User: A binder for the DUF1934 domain-containing protein from [Eubacterium] infirmum faces a chemical problem: the site mixes greasy and aromatic side chains with charged ones, mostly along strands. How do you cover the former while accommodating the latter?

The target sequence is: MKDITIKITGKRFVGDNVEEELEFVSDGMMFDKGGAKYYIYEESEFSGFPGCKTSLKLTDTSLRMKRIGDSSEYGSVLEFETGKRFKSNYSTPYGSMSLEVLTNSIKRELSPEGYGKITLEYDISLRGMIEGRNELAIEIMQ

The starting minibinder, 89 residues long, is: MSYRELRKEFRKEYLELIEEIKELVKKLKNPEKREEYRKLLEIFAGADPDDMFDVAALIYGGGGLPSEKVYKAFLKALRRVFEKAVEED

Here is the predicted structure of the unmutated complex.
């Protein structure tokens, strides 16, 4: 395991308008397991509180984002693979809600050790009604 | 604001929004549209607010991270779904 600094900047678009922007910097860890690269980090403001850690699993073709801890099973995982639609369902007694992600692009500008930048662009929707496009820039530094 | 405080505030505001949406659905004049949105409302009303908090973080939070700004954006979007239905009625 290697200590890293991770910086994430994100933009959420509805149509052509930027609806939300955010940025955070956190300490984290990087390691290899099962042929994949892992990045684990947490927000300093929520440090030590269950459900505040995030795991990124990076393979040649995909990126999986998972919240770590005691958070709800629904909505705890997003998987990104260019051109692929990921779907997660939440069921209630009165019907279901789907959370869907369509990955538009994953750009990897990483050194062999795993430092550098990952850029994600994806469309996300809840039940086809609450929709948007997200752009995430994930920088991994020594 | 702590994660526990964020979750507690979201639960309160989500439940309040559900009650407000009930009133929006009653304003729909077209009976088929009103029944359609009533069923949609039941789905959201039956959802666990804690689960919807996590969904809001995934949709609006970069890296799946909760914040007051994130959950308020989700609630605004949810209300807008029903407000738009009334406007187009």
């Amino acid at each position: 395991m290697k200590d890293i600094t991770i910086k994430i900047t994100g933009k959420r678009f509805v149509g052509d308008n930027v609806e939300e922007e955010l940025e955070f910097v956190s300490d984290g860890m990087m390691f290899d397991k099962g042929g994949a690269k892992y990045y684990i980090y947490e927000e300093s403001e929520f440090s030590g509180f269950p459900g505040c850690k995030t795991s990124l699993k990076l393979t040649d073709t995909s990126l999986r984002m998972k919240r770590i801890g005691d958070s709800s099973e629904y909505g705890s995982v997003l998987e990104f693979e260019t051109g692929k639609r990921f779907k997660s369902n939440y069921s209630t007694p009165y019907g279901s809600m789907s959370l869907e992600v369509l990955t538009n692009s994953i750009k990897r500008e990483l050194s062999p050790e795993g430092y550098g930048k990952i850029t994600l662009e994806y469309d996300i929707s809840l039940r086809g009604m609450i929709e948007g496009r997200n752009e995430l820039a994930i920088e991994i530094m020594q | 604001m702590s994660y526990r405080e964020l979750r507690k505030e979201f639960r309160k505001e989500y439940l309040e929004l559900i009650e407000e949406i009930k009133e929006l659905v009653k304003k729909l004049k077209n009976p088929e549209k009103r029944e359609e949105y009533r069923k949609l409302l039941e789905i959201f009303a039956g959802a666990d607010p804690d689960d919807m908090f996590d969904v809001a973080a995934l949709i609006y939070g970069g890296g799946g991270l909760p914040s007051e700004k994130v959950y308020k954006a989700f609630l605004k979007a949810l209300r807008r779904v029903f407000e738009k239905a009334v406007e187009e009625d």

Advisor: It takes side chains matched in both shape and polarity. All structures and binding effects discussed here are computed, not measured.

User: Binder E42 touches target Y94, and binder V55 touches target Y74 and L126. Is E42L/V55I a predicted improvement or a regression over the start?

Advisor: An improvement, making it the current lead. L42 stays against target Y94, while I55 lies on target Y90 and L126. Extra hydrocarbon probably suits these surfaces, though neither edit is tested alone.

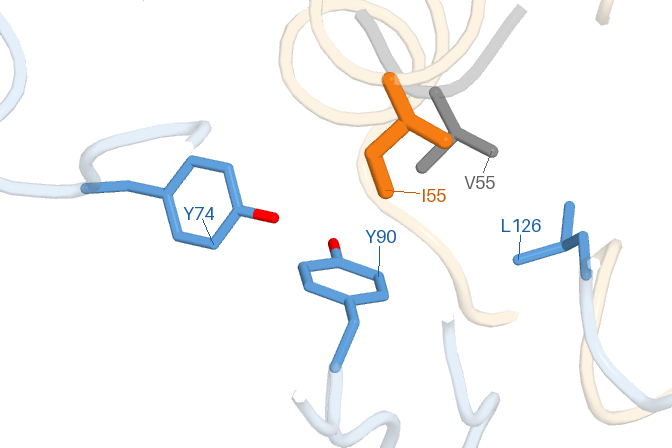
V55I with target Y74, Y90 and L126; close-ups show old side chains in gray, new ones in orange and target residues in blue. In every panel, a dashed line is a polar contact in that particular model; only those that persist from model to model count as bonds in the text.

User: Binder R4 rests on target F49, and binder F44 on target M97. What does R4Q/F44Y do to predicted affinity?

Advisor: It leaves it about unchanged, so the lead stands. Q4 has no lasting target contact and Y44 keeps target M97, suggesting the arginine contact is dispensable and the hydroxyl tolerated.

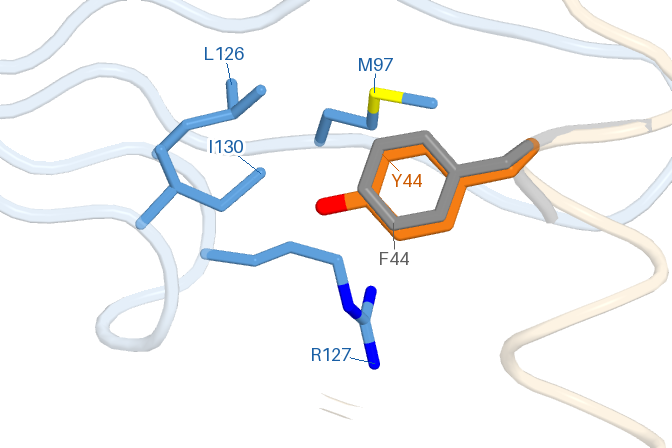
F44Y with target M97, L126, R127 and I130.

User: In the binder's loop, G62 grazes target I8, L22 and F24, while L65 contacts target F24, Y41, E42 and E43. Would G62P/L65Y be a stronger or weaker candidate?

Advisor: Stronger, the predictions suggest, and it becomes the lead. The pose shifts. P62 sits against target G10, K11, R12 and L22. Y65 contacts target L22, F24 and F49, among others, and hydrogen-bonds to target Y41, E43 and R67. Proline may stiffen the loop while tyrosine satisfies both greasy and polar neighbors.

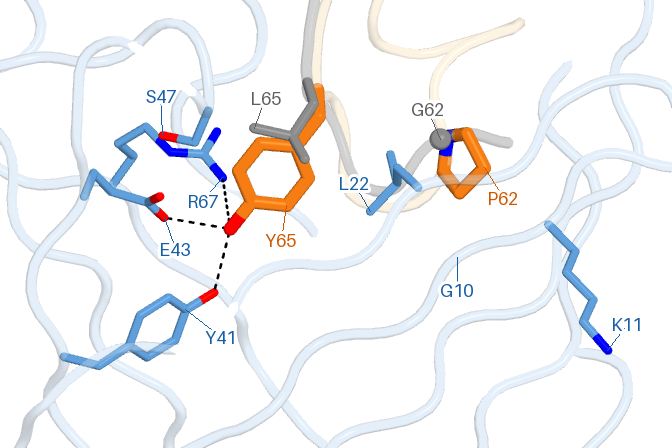
L65Y and G62P with target G10, K11, L22, Y41, E43 and R67, the old binder overlaid on the new pose.

User: Binder Y60 lies against target R12 and G132, and binder S67 brushes target E20. Should I prioritize Y60R/S67T?

Advisor: No, predicted binding falls. T67 hydrogen-bonds to target E20 and R60 to the backbone of target E131, but R60 also brings positive charge beside target R12. Repulsion may outweigh those bonds.

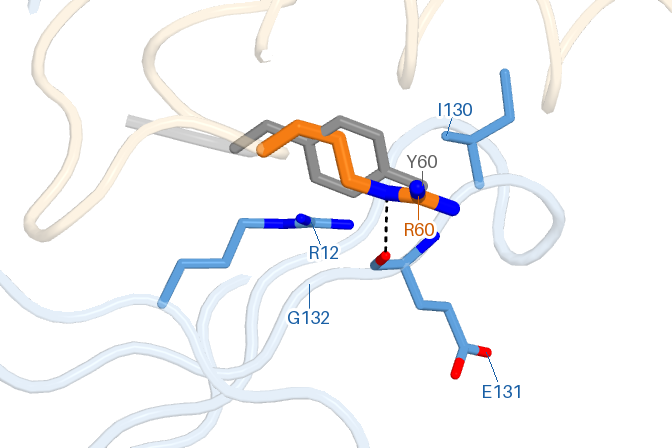
Y60R with target R12, I130, E131 and G132.

User: Binder I43, in helix 2, touches target Y94, G95 and M97. Binder I59, in helix 3, nestles among target L99, I124, L126 and I130. How does I43Q/I59F compare with the lead?

Advisor: It is a large predicted regression. Q43 hydrogen-bonds to target R127, and F59 keeps most of its neighbors, but binder G63 loses its backbone bond to target Y122. The ring might disturb the adjoining loop, though the contacts don't clearly explain so steep a fall.

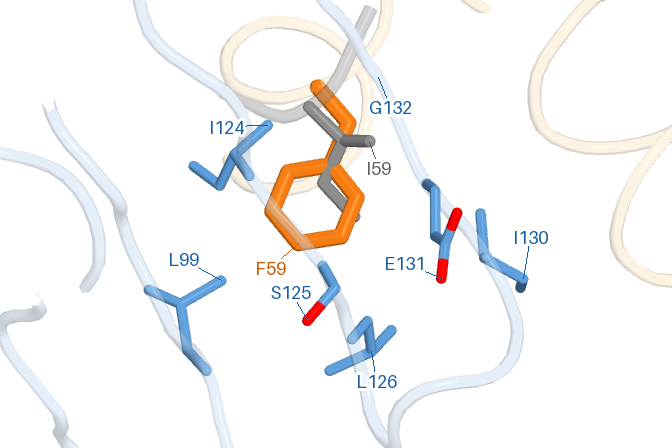
I59F with target L99, I124, L126 and I130.

User: Binder I43 again starts against target Y94, G95 and M97, while binder E88 has no regular target partner. What does I43E/E88N do to affinity?

Advisor: The prediction is about unchanged, and neither edit is kept. E43 forms a salt bridge with target R127 but leaves target Y94, perhaps an even trade. N88 remains out of contact.

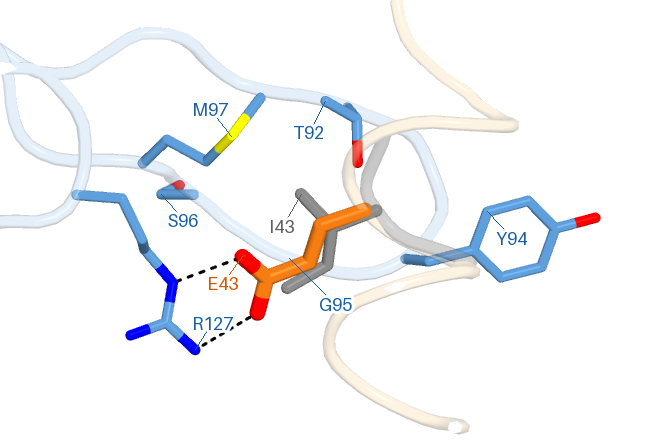
I43E with target Y94, G95, M97 and R127.

User: Binder P62 sits on target G10, K11, R12 and L22, and binder S67 skims target E20. Is P62E/S67N stronger or weaker?

Advisor: Weaker, as modelled. E62 keeps those neighbors and bonds to the backbone of target R12, while N67 still only skims target E20. Binder Y65 loses target R67, so removing proline may unsettle the loop.

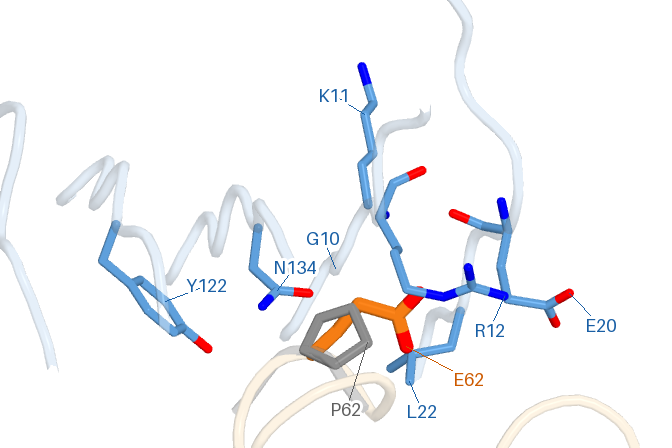
P62E with target G10, K11, R12, E20 and L22.

User: Binder D54 hydrogen-bonds to target S72, and binder I43 covers target Y94, G95 and M97. Is I43E/D54V worth prioritizing?

Advisor: Not particularly; predicted binding holds level and the lead stays. The salt bridge to target R127 reappears, while V54 loses the bond to target S72. The effects may cancel, or both be small.

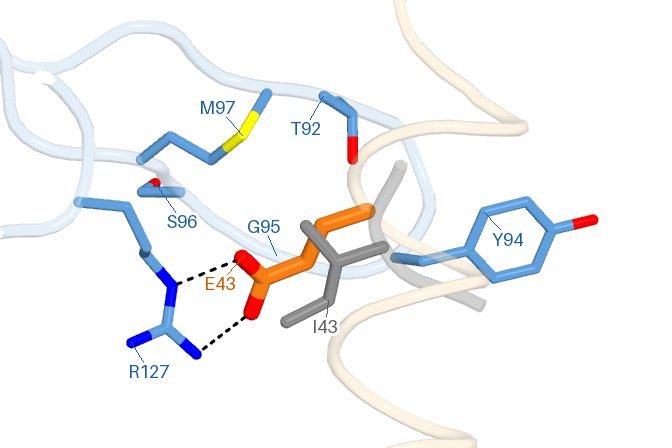
I43E with target Y94, G95, M97 and R127.

User: Binder V70, in helix 4, scarcely reaches target E20, and binder I43 has the same contacts as before. Is I43E/V70A an improvement or a regression?

Advisor: A predicted improvement, and both edits enter the lead. Binder E43 pairs with target R127, and binder G61 gains a backbone bond to target N134. Since I43E brings no gain with its earlier partners, V70A or the combination may be responsible, perhaps by letting the loop settle. A70 itself hardly touches the target, so its contacts offer no explanation.

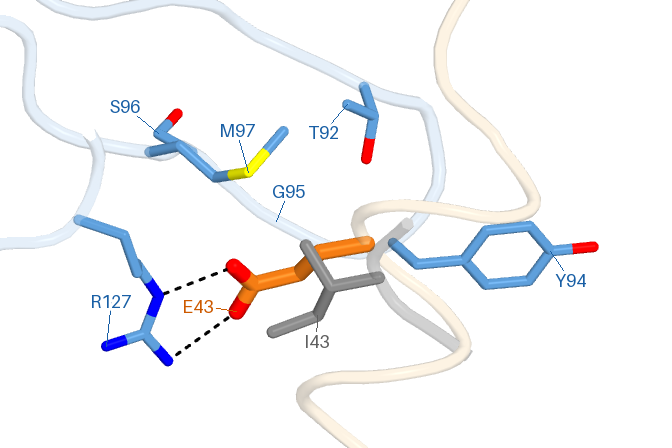
I43E with target G95, M97 and R127.

User: Binder A47 rests on target Y90. Binder Y65 contacts target I8, L22, F24, S47 and F49 and hydrogen-bonds to target E43. What does A47K/Y65R do to affinity?

Advisor: It lowers it in the prediction. R65 forms a salt bridge with target E43 but loses target I8. K47 bonds to target Y74, while binder D48 and D51 lose their bonds to target Y90. The new polar contacts apparently don't repay those losses.

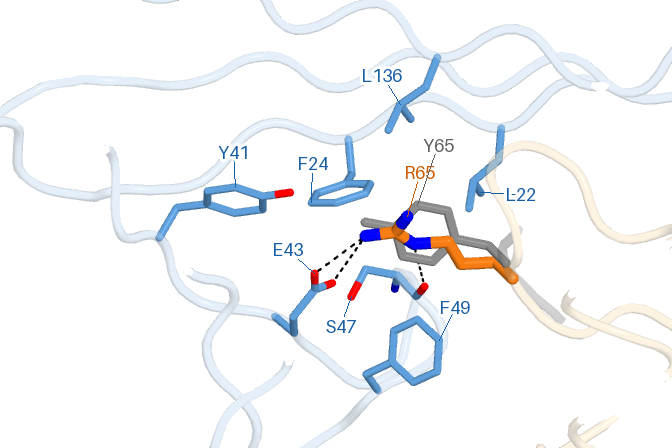
Y65R with target L22, F24, E43, S47 and F49.

User: Binder P62 now touches target K11, E20, E21 and L22, and binder S67 hydrogen-bonds to target E20. Would P62H/S67K be stronger or weaker?

Advisor: It is expected to be weaker. H62 bonds to target N134 and the backbone of target K11, but binder G61 and G63 lose their backbone bonds to N134. K67 leaves target E20 for L22. Again, loop geometry may depend on proline.

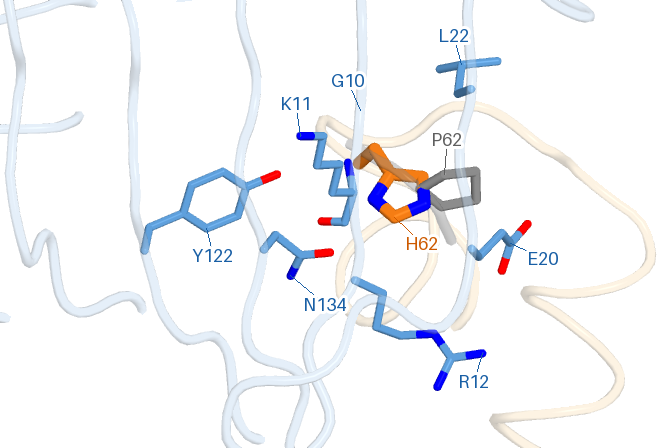
P62H with target G10, K11, R12, L22 and N134.

User: Binder E43 pairs with target R127, and the backbone of binder G61 bonds to target N134. Should I prioritize E43H/G61A?

Advisor: No, computed binding drops. The pose shifts and both interactions disappear. H43 bonds to the backbone of target Y94, and A61 only grazes target L22. Glycine may permit a backbone shape that alanine resists, but either edit could be responsible.

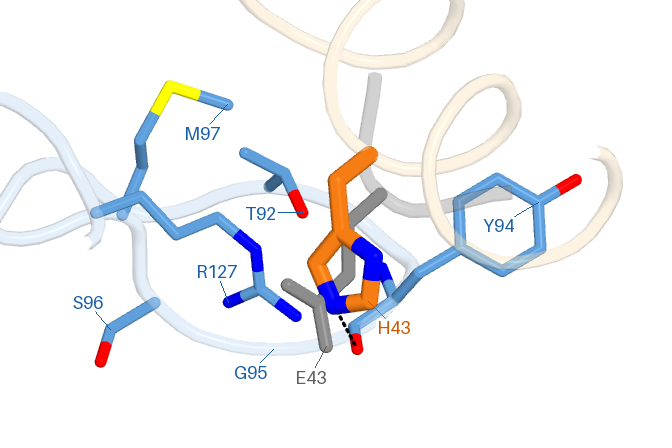
E43H with target Y94, G95, M97 and R127.

User: In helix 3, binder I55 contacts target Y74, Y90 and L126, and binder L58 contacts target L78, L99 and I124. Is I55R/L58F an improvement or a regression?

Advisor: A large regression, by prediction. R55 touches target Y90 and L99 without finding an acidic partner, and F58 keeps target L78 but loses L99 and I124. Charge and a rigid ring probably fit this greasy patch poorly.

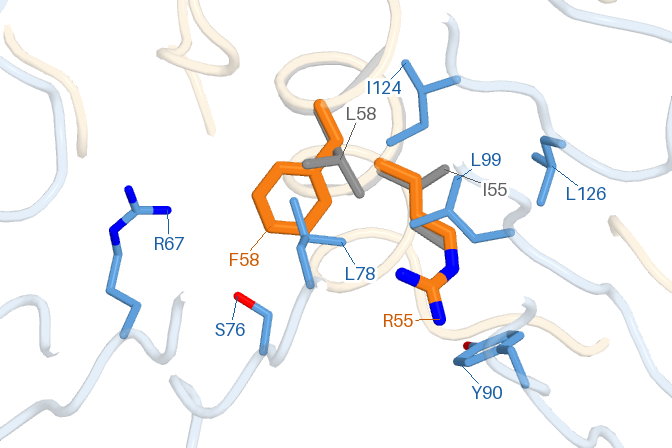
L58F and I55R with target S76, L78, Y90, L99, I124 and L126.

User: Binder P62 lies beside target E20 and L22, while binder Y65 spans target I8, L22, F24 and F49 and bonds to target E43. What does P62D/Y65W do to affinity?

Advisor: It lowers predicted affinity sharply. D62 puts negative charge near target E20. W65 reaches target F46 but gives up target I8, L22, F49 and the hydrogen bond. Repulsion and poorer fit probably both contribute.

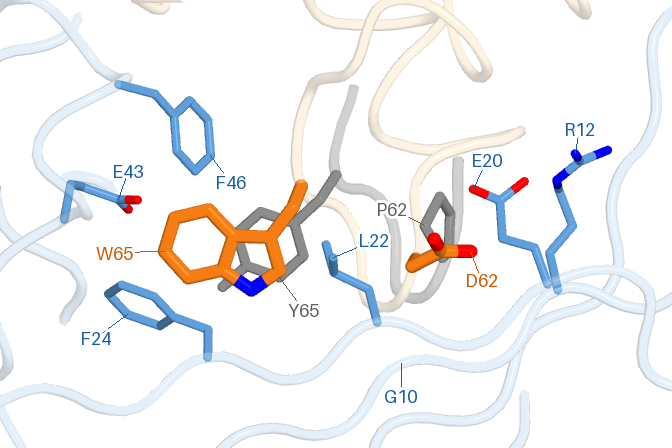
Y65W and P62D with target E20, L22, F24, E43 and F46.

User: Binder A47 touches target Y90, and binder D54 bonds to target S72. Is A47R/D54A a stronger or weaker candidate?

Advisor: Weaker, the modelling suggests. A54 loses its bond. R47 bonds to target Y74 and the backbone of Y90, yet binder D48 and D51 lose their bonds to Y90, just as with A47K. A long side chain here seems to disrupt that network.

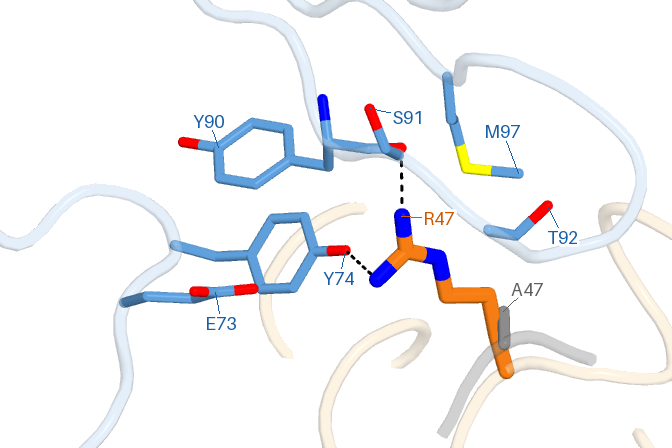
A47R with target Y74, Y90, T92 and M97.

User: Binder L40 contacts target R127 and M129, and binder V81 also touches M129. Does L40I/V81Q deserve priority?

Advisor: No particular reason; predicted binding is on par, so the lead stands. I40 keeps both contacts, and Q81 adds a bond to the backbone of target M129. This edge appears tolerant.

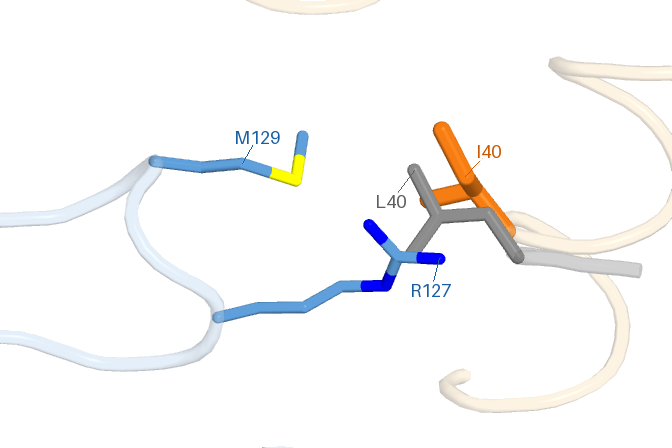
L40I with target R127 and M129.

User: Binder L58 sits among target L78, L99 and I124, with binder V81 on target M129. Is L58W/V81T an improvement or a regression?

Advisor: A predicted regression. T81 keeps its contact. W58 reaches target M65 and R67 and bonds to the backbone of target G75, but loses target L99, as F58 does. Leucine's shape probably fits better than either ring.

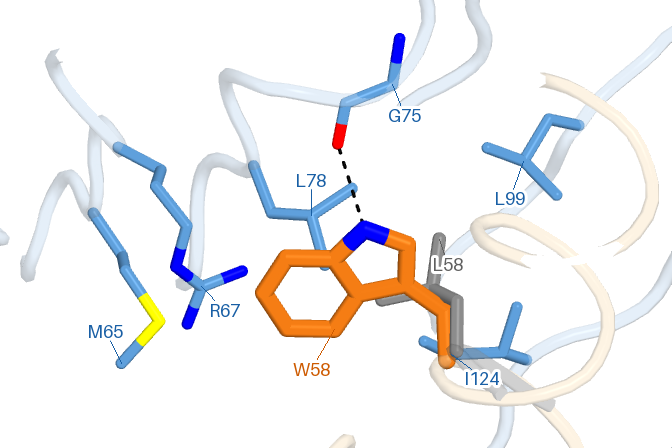
L58W with target M65, R67, G75, L78, L99 and I124.

User: In helix 4, binder A73 brushes target R12, and binder F74 lies on target L126 and I130. What does A73I/F74W do to affinity?

Advisor: It lowers it, as computed. I73 gains no real contact, and W74 only grazes target L126 and I130. The larger ring may be unable to settle where phenylalanine does.

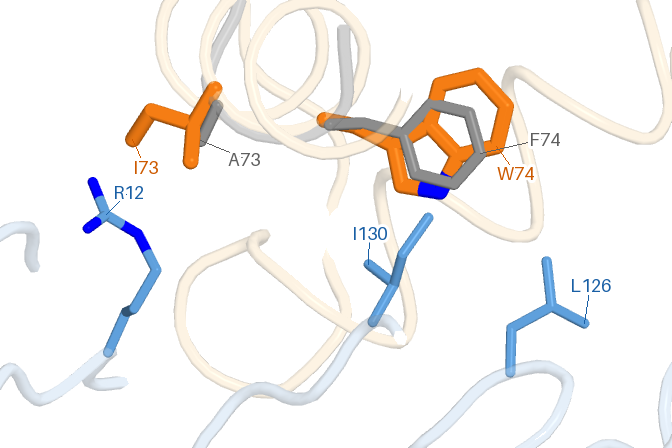
F74W and A73I with target R12, L126 and I130.

User: Binder L42 touches target Y94, and binder Y65 covers target I8, L22, F24, S47 and F49 while bonding to target E43. Would L42A/Y65L be stronger or weaker?

Advisor: Weaker, according to the prediction. A42 still touches target Y94, but L65 keeps only target L22 and F24. Losing tyrosine's reach and hydroxyl is the likelier cause.

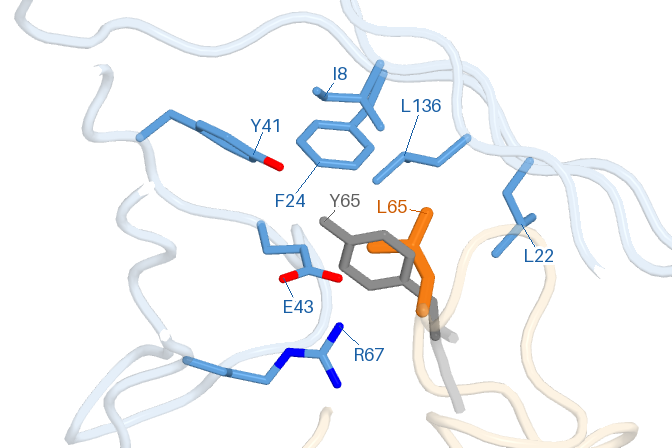
Y65L with target I8, L22, F24 and E43.

User: Which design comes out best overall?

Advisor: The one carrying E42L/I43E/V55I/G62P/L65Y/V70A. Its predicted binding is far better than the start's, and its interface is modelled with confidence.

Its sequence is: MSYRELRKEFRKEYLELIEEIKELVKKLKNPEKREEYRKLLLEFAGADPDDMFDIAALIYGPGGYPSEKAYKAFLKALRRVFEKAVEED

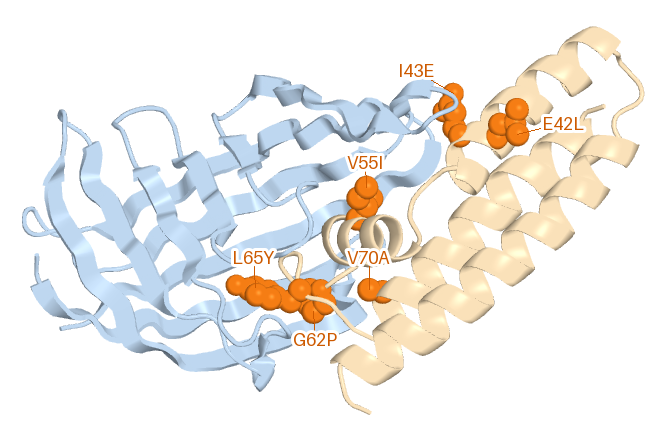
The final complex, with the target in pale blue, the binder in pale orange and side chains that differ from the start as orange spheres.

User: So what does this target want from a binder?

Advisor: The predictions favor branched aliphatic side chains at binder positions 55, 58 and 59, over the patch formed by target Y90, L78, L99, I124 and L126, with binder F74 alongside on target L126 and I130. In the binder's loop they favor P62, glycines at 61 and 63 bonding through their backbones to target N134, and Y65, which combines broad ring contact with a bond to target E43.

They also favor a small residue at binder 47, preserving the bonds from binder D48 and D51 to target Y90. Binder E43, paired with target R127, comes out ahead only together with A70, while binder positions 4, 40 and 81 look more forgiving.

The predictions argue against larger rings at binder 58, 59, 65 and 74, charge at binder 55, and like charges beside target R12 or E20. Because the edits come in pairs, these individual preferences remain inferences, but an added hydrogen bond repeatedly fails to improve predicted binding when existing contacts are lost.